User: Which surface does this nanobody cover on its target, a head-tail adaptor protein from Bacillota?

Target sequence: MLEVAHLFKPSTLIFNTIIHIQNRKQTIVNGAPDIDYVDADPALDYCNWKGRGGTESIQAGSLIVYDTAELTMWYRPDISERDRVLLNDDPSKVYEIINIENVEMRNQYMILKVQRVVNA

Starting nanobody: QVQLVESGGGLVQAGGSLRLSCAASGRTDSIIIVGWFRQAPGKEREFVAAIYWKAGRTYYADSVKGRFTISRDNAKNTVYLQMNSLKPEDTAVYYCAAALAARLEFLEEYFDYWGQGTQVTVSS

Co-folded model of the target and the binder:
């Protein structure tokens, strides 16, 4: 029996992992795109972090290893896919948000799928 | 090993305002969330408001939403509860509480450290 599966009810999760949220901003400088990341407001939040371990993929003949995770957190409207989060406010642990779910569209909590490339 | 000390309680007329303070000391770096609870005579202790210690996100019980504001002073390790438009129904002992784990629900059993309480009395 998968004990973890029925522990995914949001009311039983522990939201103790701190993350630093940065919004992706694209501007044009001298006619070319310029990408910057600026702190969200508020920049820090707490989540339940579930790591999925390393995931391997072959792209263009190269082995790519991803570190992926699912985050559960309180809903906030100011986070978008392609924004990034820093695990434990650690600048060496930067994850891109690849998918966001507003659970049942109730604006209560959200699930983020995040990843980073490990073998860079 | 967190100690919490409330202050600011007292007697106030209906429609008035009062600000409660909760000073935290000890291992405050381990606190995740601080909440205010209240207990009127003969009633169960109930959730009033909460603030995430580092992130600053706030939550309120429906009965106080729009009238009470929870806030934090980072420099003083102190959480405030600004209570405006007070009603006789707000009369209670107010408790500050801290938790080392946050959850979606603010049940009193989820809070690890408690202050001694401060009396708020709202006269009609």
């Amino acid at each position: 029996m998968l004990e973890v599966a029925h522990l995914f009810k949001p009311s039983t999760l522990i939201f103790n992992t701190i993350i630093h949220i940065q919004n992706r901003k694209q501007t044009i400088v001298n006619g070319a795109p310029d990408i910057d990341y600026v702190d969200a407001d508020p920049a820090l939040d707490y989540c339940n972090w579930k790591g999925r371990g390393g995931t391997e993929s072959i792209q263009a003949g190269s082995l790519i290893v991803y570190d992926t995770a699912e985050l559960t957190m309180w809903y906030r409207p100011d986070i978008s896919e392609r924004d990034r989060v820093l695990l434990n406010d650690d600048p060496s642990k930067v994850y891109e948000i690849i998918n966001i779910e507003n659970v049942e569209m109730r604006n209560q909590y959200m699930i983020l799928k995040v990843q980073r490339v490990v073998n860079a | 090993q967190v100690q919490l000390v409330e202050s600011g309680g007292g007697l106030v007329q209906a429609g008035g305002s009062l600000r409660l303070s909760c000073a935290a000391s000890g291992r405050t770096d381990s606190i995740i969330i601080v909440g205010w609870f209240r207990q009127a005579p003969g009633k169960e202790r109930e959730f009033v408001a909460a603030i995430y210690w580092k992130a600053g996100r706030t939550y309120y019980a429906d009965s106080v939403k729009g009238r009470f504001t929870i806030s934090r002073d980072n420099a003083k390790n102190t959480v405030y509860l600004q209570m405006n438009s007070l009603k006789p129904e707000d009369t209670a002992v107010y408790y500050c509480a801290a938790a080392l784990a946050a959850r979606l629900e603010f049940l009193e059993e989820y809070f690890d450290y408690w202050g001694q309480g401060t009396q708020v009395t709202v006269s009609s």

Model: The site spans a short helix at target residues 10–12, the stretch from L13 to I18, and strand and loop residues around P42–Y46, M73–R76 and Y109. Numbering is sequential along each chain, not an antibody scheme. All structures and outcomes here are model predictions, untested by experiment.

User: The first round is A101→Q + L104→V + Y110→F, in the binder's CDR3. What do those residues touch, and what happens?

Model: The starting design has no reliable pose, so its contacts are unknown. Computed binding goes down, and the variant cannot be placed either. The start remains the running best.

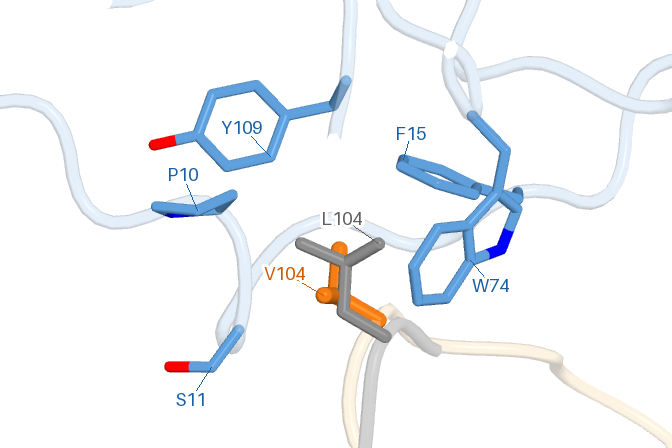
L104→V near target P10, F15, W74 and Y109, with the old side chain gray, the new one orange and target residues blue. Only one of the repeated predictions is pictured each time, with dashes for its possible hydrogen bonds; the text follows the consensus of the predictions, so the two can differ.

User: What about I32→L + Y52→F + A55→T, across CDR1 and CDR2?

Model: Again the old contacts are unknown. Predicted affinity falls, with no dependable pose to explain why.

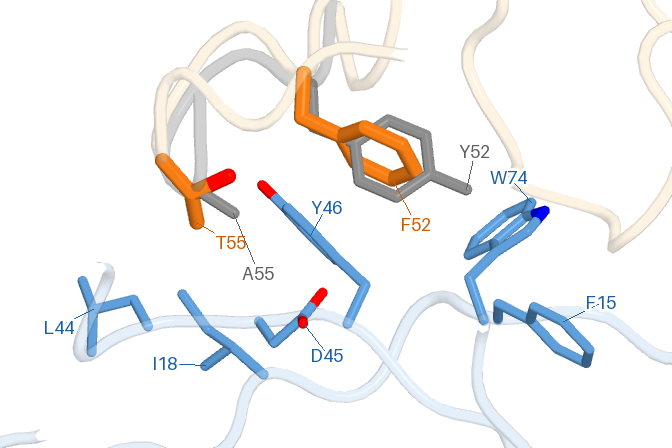
A55→T and Y52→F near target L44, D45, Y46 and W74.

User: And A101→T alone?

Model: This alanine has no established partner. The predicted effect is negative, and the binder's placement stays uncertain.

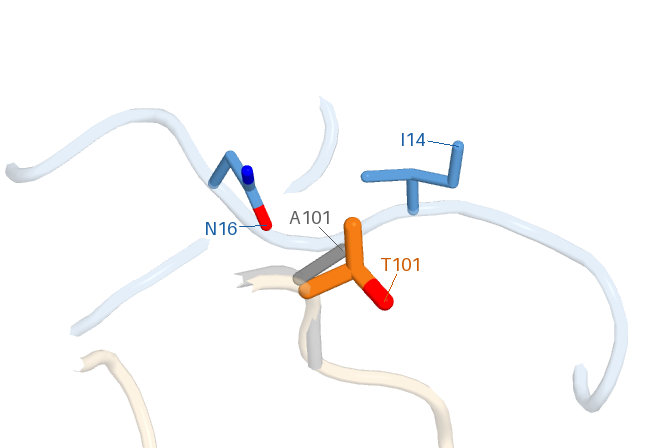
A101→T near target I14 and N16.

User: How does L104→F fare?

Model: The leucine's partners are likewise unknown. Computed binding is essentially unchanged, no trustworthy pose appears, and the start is retained.

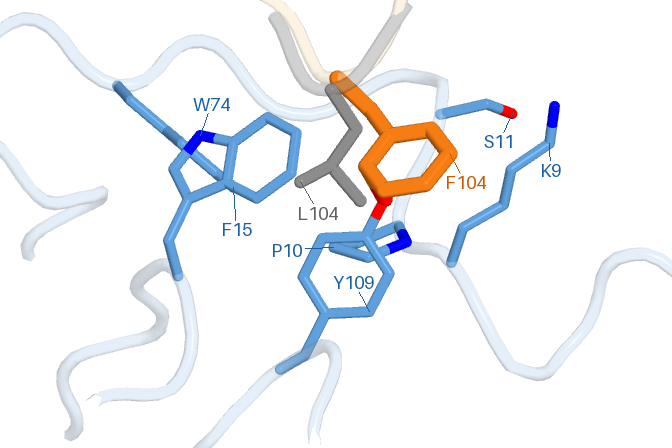
L104→F near target P10, F15, W74 and Y109.

User: What does Y52→I do in CDR2?

Model: The tyrosine has no assignable contacts. Predicted affinity rises sharply, making this the running best. A credible pose emerges, with I52 against the target's Y46 and W74. A compact hydrophobic side chain may settle more easily beside those rings, at least with the CDR3 as it stands.

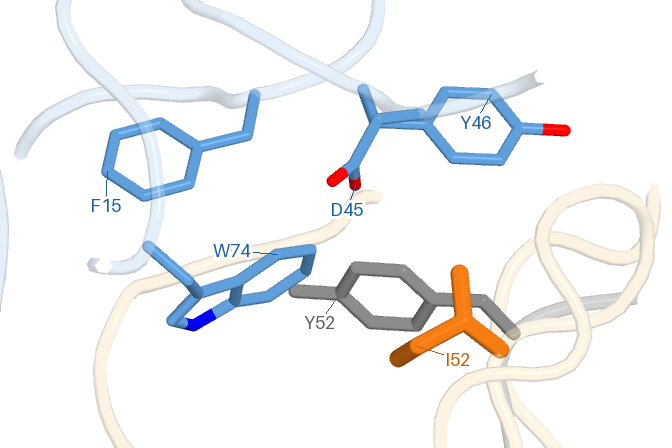
Y52→I near target F15, D45, Y46 and W74.

User: What if that is shortened, I52→V?

Model: I52 rests on target Y46 and W74. The predicted effect is neutral. Valine reaches both rings, so the extra carbon seems dispensable, but I52 stays.

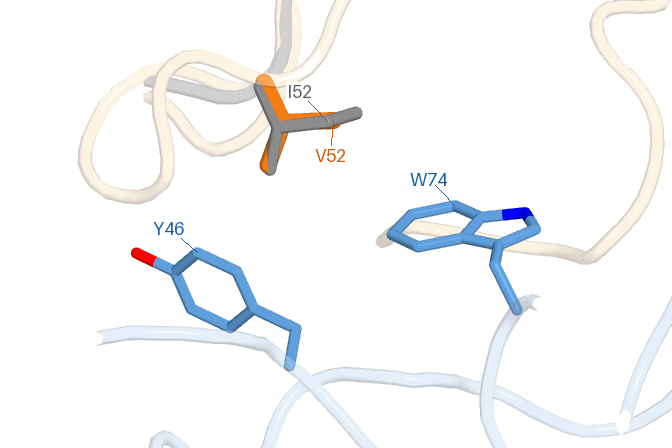
I52→V near target Y46 and W74.

User: And Y59→F, also in CDR2?

Model: Y59 lies against the target's W74. Computed binding goes up, and F59 joins the running best. The ring contact persists, while binder A55 gains target L44 and binder R103 gains a backbone hydrogen bond with W74. Dropping the hydroxyl probably suits this nonpolar contact.

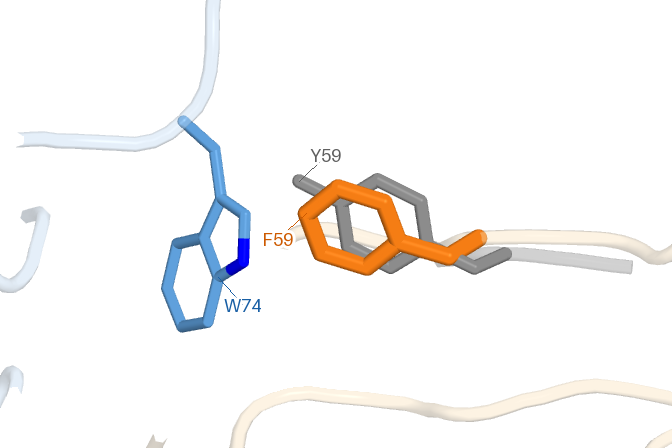
Y59→F beside target W74.

User: What happens with R57→Q?

Model: This CDR2 arginine forms a salt bridge with target D45, hydrogen-bonds to the Y75 backbone, and touches P42 and R76, despite the latter's like charge. Predicted affinity falls steeply. Glutamine manages only a hydrogen bond to D45, presumably lacking the charge and reach for the rest.

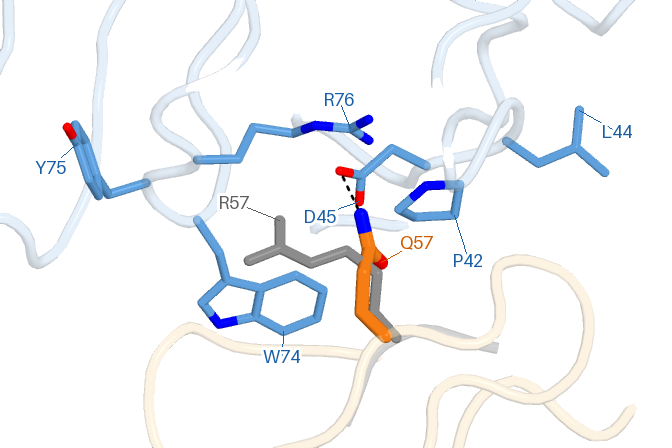
R57→Q near target P42, D45, Y75 and R76.

User: How about F59→Y + L100→R + R103→Y?

Model: F59 touches target W74, L100 makes a backbone hydrogen bond with N16, and R103 contacts I14 and has its backbone bond with W74. The predicted effect is strongly negative. Y59 keeps W74 and Y103 lies on L13 and I14, but R100 finds no stable partner. Binder A101 and A102 also lose contacts with target I14, F15 and N16. CDR3 seems to loosen, though no single substitution can be blamed.

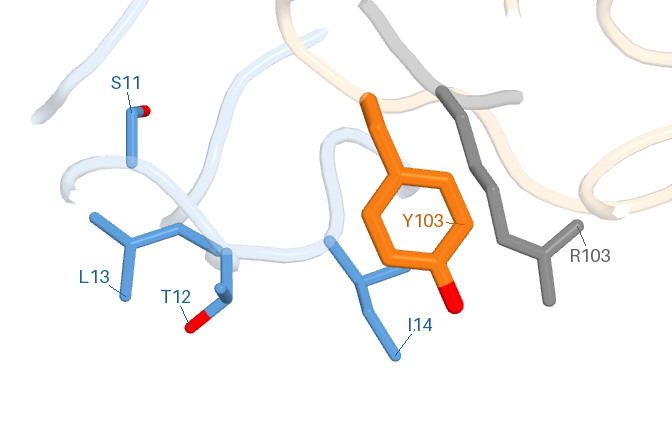
R103→Y near target S11, T12, L13 and I14.

User: And R57→G + L104→F + F106→H?

Model: R57 holds its network around target D45. L104 nestles against P10, F15 and Y109, with a backbone bond to W74, which F106 also touches. Computed binding goes down drastically, and the pose becomes unreliable. Losing the arginine could be enough, judging by the glutamine variant, but the others may contribute.

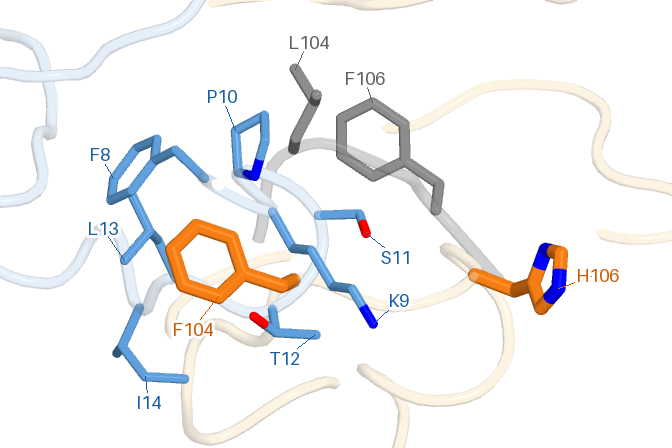
L104→F and F106→H, laid onto the earlier design's pose, near target P10, S11, T12 and L13.

User: What about F59→Y + L100→E + R103→Y?

Model: The old residues again engage target W74, N16 and I14. Predicted affinity falls. Y59 keeps W74 and Y103 covers T12, L13 and I14, but E100 has no lasting contact, and binder A101 and A102 suffer the same losses as before. The matching round with R100 does worse, suggesting that arginine is the costlier residue there.

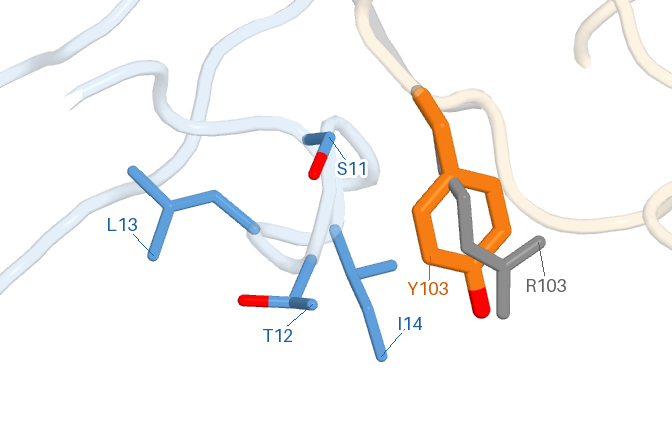
R103→Y near target S11, T12, L13 and I14.

User: And R103→F on its own?

Model: R103 has its contact with target I14 and its backbone bond with W74. Computed binding holds about level, so the running best stands. Phenylalanine keeps both and adds T12 and L13, but binder L100 and A102 lose their bonds to N16, and A101 leaves I14. The gains and losses may cancel.

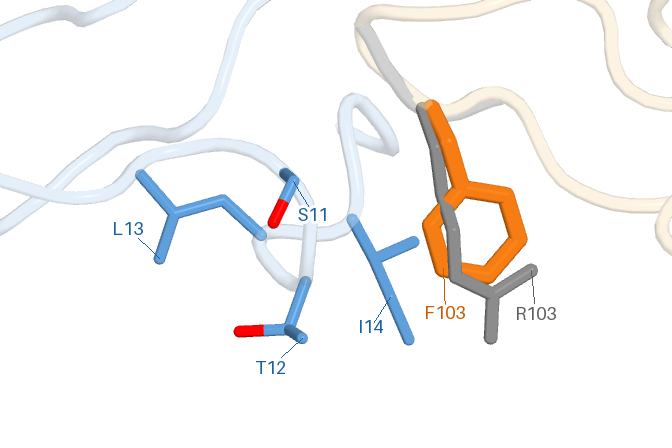
R103→F near target S11, T12, L13 and I14.

User: What comes of I52→Y + R103→F + L104→G?

Model: I52 touches target Y46 and W74, R103 engages I14 and W74, and L104 contacts P10, F15, Y109 and W74. The predicted effect is positive, and all three enter the running best.

Y52 now touches just Y46. F103 lies on T12 and I14 and keeps the W74 bond, while G104 makes a backbone hydrogen bond with Y109. Binder A55 gains D45, whereas A101 leaves I14 and A102 leaves W74. Glycine may let the loop settle differently around the new ring, but the credit cannot be divided. The original tyrosine at 52 evidently works in this setting.

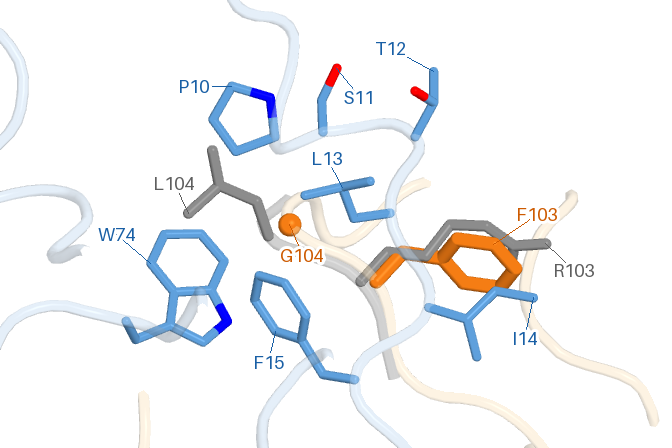
L104→G and R103→F near target T12, I14, F15 and W74.

User: How does Y52→F + F59→D + G104→S turn out?

Model: Y52 leans on target Y46, F59 on W74, and G104 bonds with Y109. Predicted affinity falls heavily, leaving no credible pose. Swapping a ring for a charge beside W74 is a plausible cause, though it is not isolated.

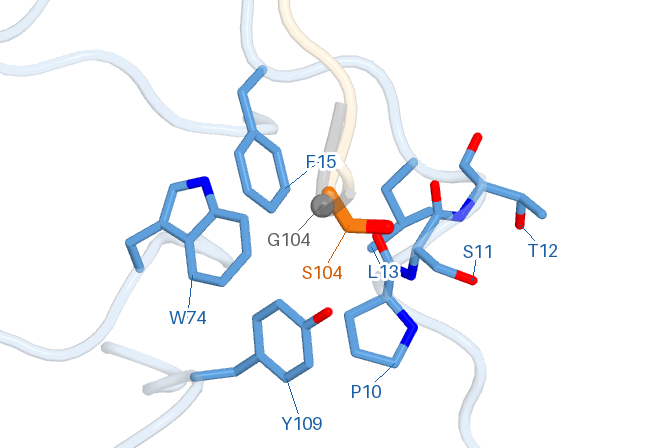
G104→S, laid onto the earlier design's pose, near target P10, F15, W74 and Y109.

User: And Y52→S by itself?

Model: The tyrosine's partner is target Y46. Computed binding goes down a long way. Serine still touches Y46, and binder G104 gains backbone bonds with L13 and W74, but R57 loses its hold on W74 and L100 its bond to N16. Since isoleucine, valine and tyrosine each work in some setting, serine probably offers too little nonpolar bulk.

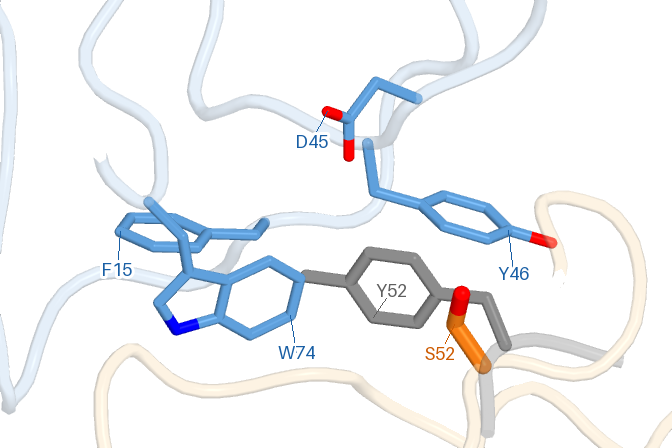
Y52→S near target F15, D45, Y46 and W74.

User: What does L100→E do alone?

Model: L100 contributes a backbone hydrogen bond with target N16. Predicted affinity barely moves, and leucine is kept. Glutamate preserves that bond, so the side chain seems to matter little in this swap.

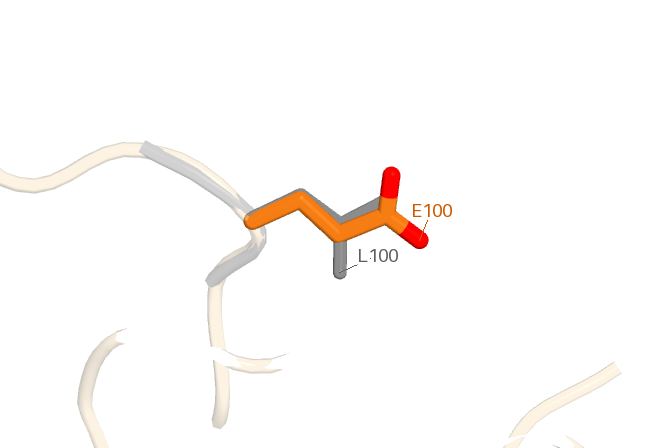
L100→E, with no target residue close enough to be drawn.

User: And E105→T?

Model: E105, in CDR3, touches the target's S11. The predicted effect is negligible, so glutamate stays. Threonine keeps the contact, suggesting the charge is unnecessary. Binder G104 gains a backbone bond with L13 as F103 loses its bond with W74.

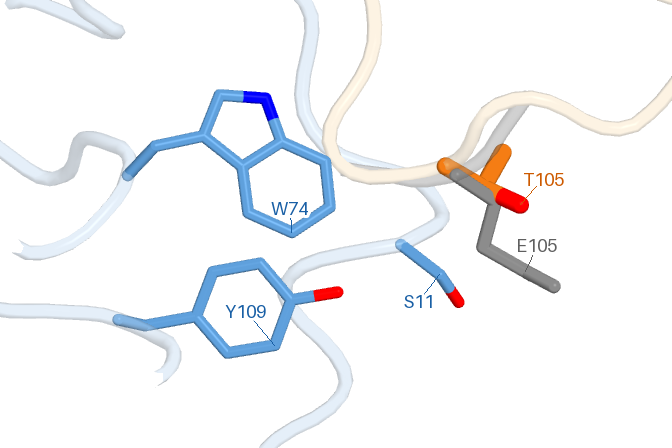
E105→T near target S11, W74 and Y109.

User: What about A55→G + R57→E + F59→W?

Model: A55 sits against target L44, D45 and Y46. R57 pairs with D45, touches P42, W74 and R76, and bonds to the W74 and Y75 backbones. F59 rests on W74. Computed binding goes down severely, and no dependable pose remains. Glutamate would likely repel D45, although the other substitutions may share the blame.

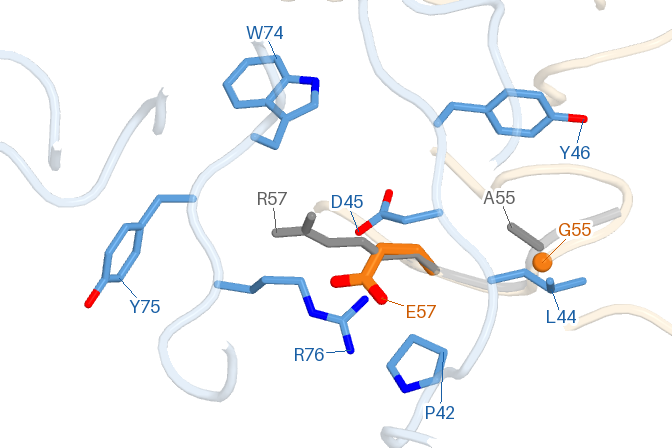
R57→E and A55→G, laid onto the earlier design's pose, near target L44, D45, Y46 and R76.

User: Which design comes out best overall?

Model: The one carrying Y59→F + R103→F + L104→G, with position 52 back at tyrosine. Its predicted affinity is far above the start's, and its modelled interface is confident.

Final sequence: QVQLVESGGGLVQAGGSLRLSCAASGRTDSIIIVGWFRQAPGKEREFVAAIYWKAGRTFYADSVKGRFTISRDNAKNTVYLQMNSLKPEDTAVYYCAAALAAFGEFLEEYFDYWGQGTQVTVSS

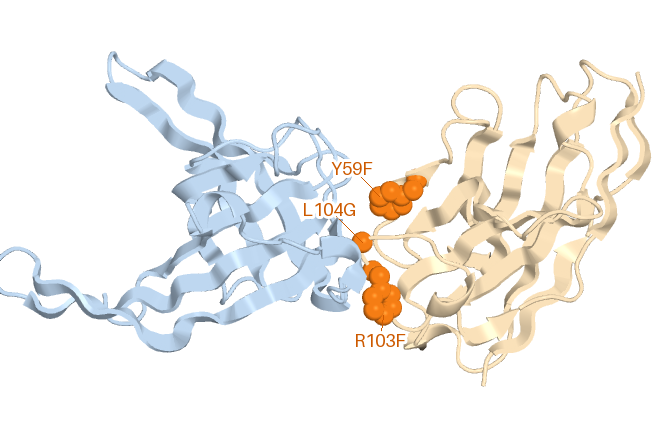
The whole final complex, with the target pale blue, the binder pale orange and side chains that differ from the start as orange spheres.

User: So what does this target want from a binder?

Model: The predictions favor arginine at binder position 57, pairing with target D45 and reaching the W74–Y75 backbone. They also favor nonpolar contact with two target rings: F59 and F106 against W74, and I32, Y52 and A55 against Y46. Phenylalanine outperforms tyrosine at 59, while 52 needs hydrophobic bulk, with the best choice apparently depending on CDR3.

In CDR3, the predictions favor F103 over target T12 and I14 together with G104, a pairing that helps in a design also restoring Y52. Backbone hydrogen bonds from this loop engage target F15, N16, W74 and Y109. Position 100 tolerates glutamate and 105 tolerates threonine.

The clearest things to avoid are removing the arginine at 57 and placing a small polar residue at 52. Aspartate at 59 and arginine at 100 also look unfavorable, though that evidence comes only from combined substitutions.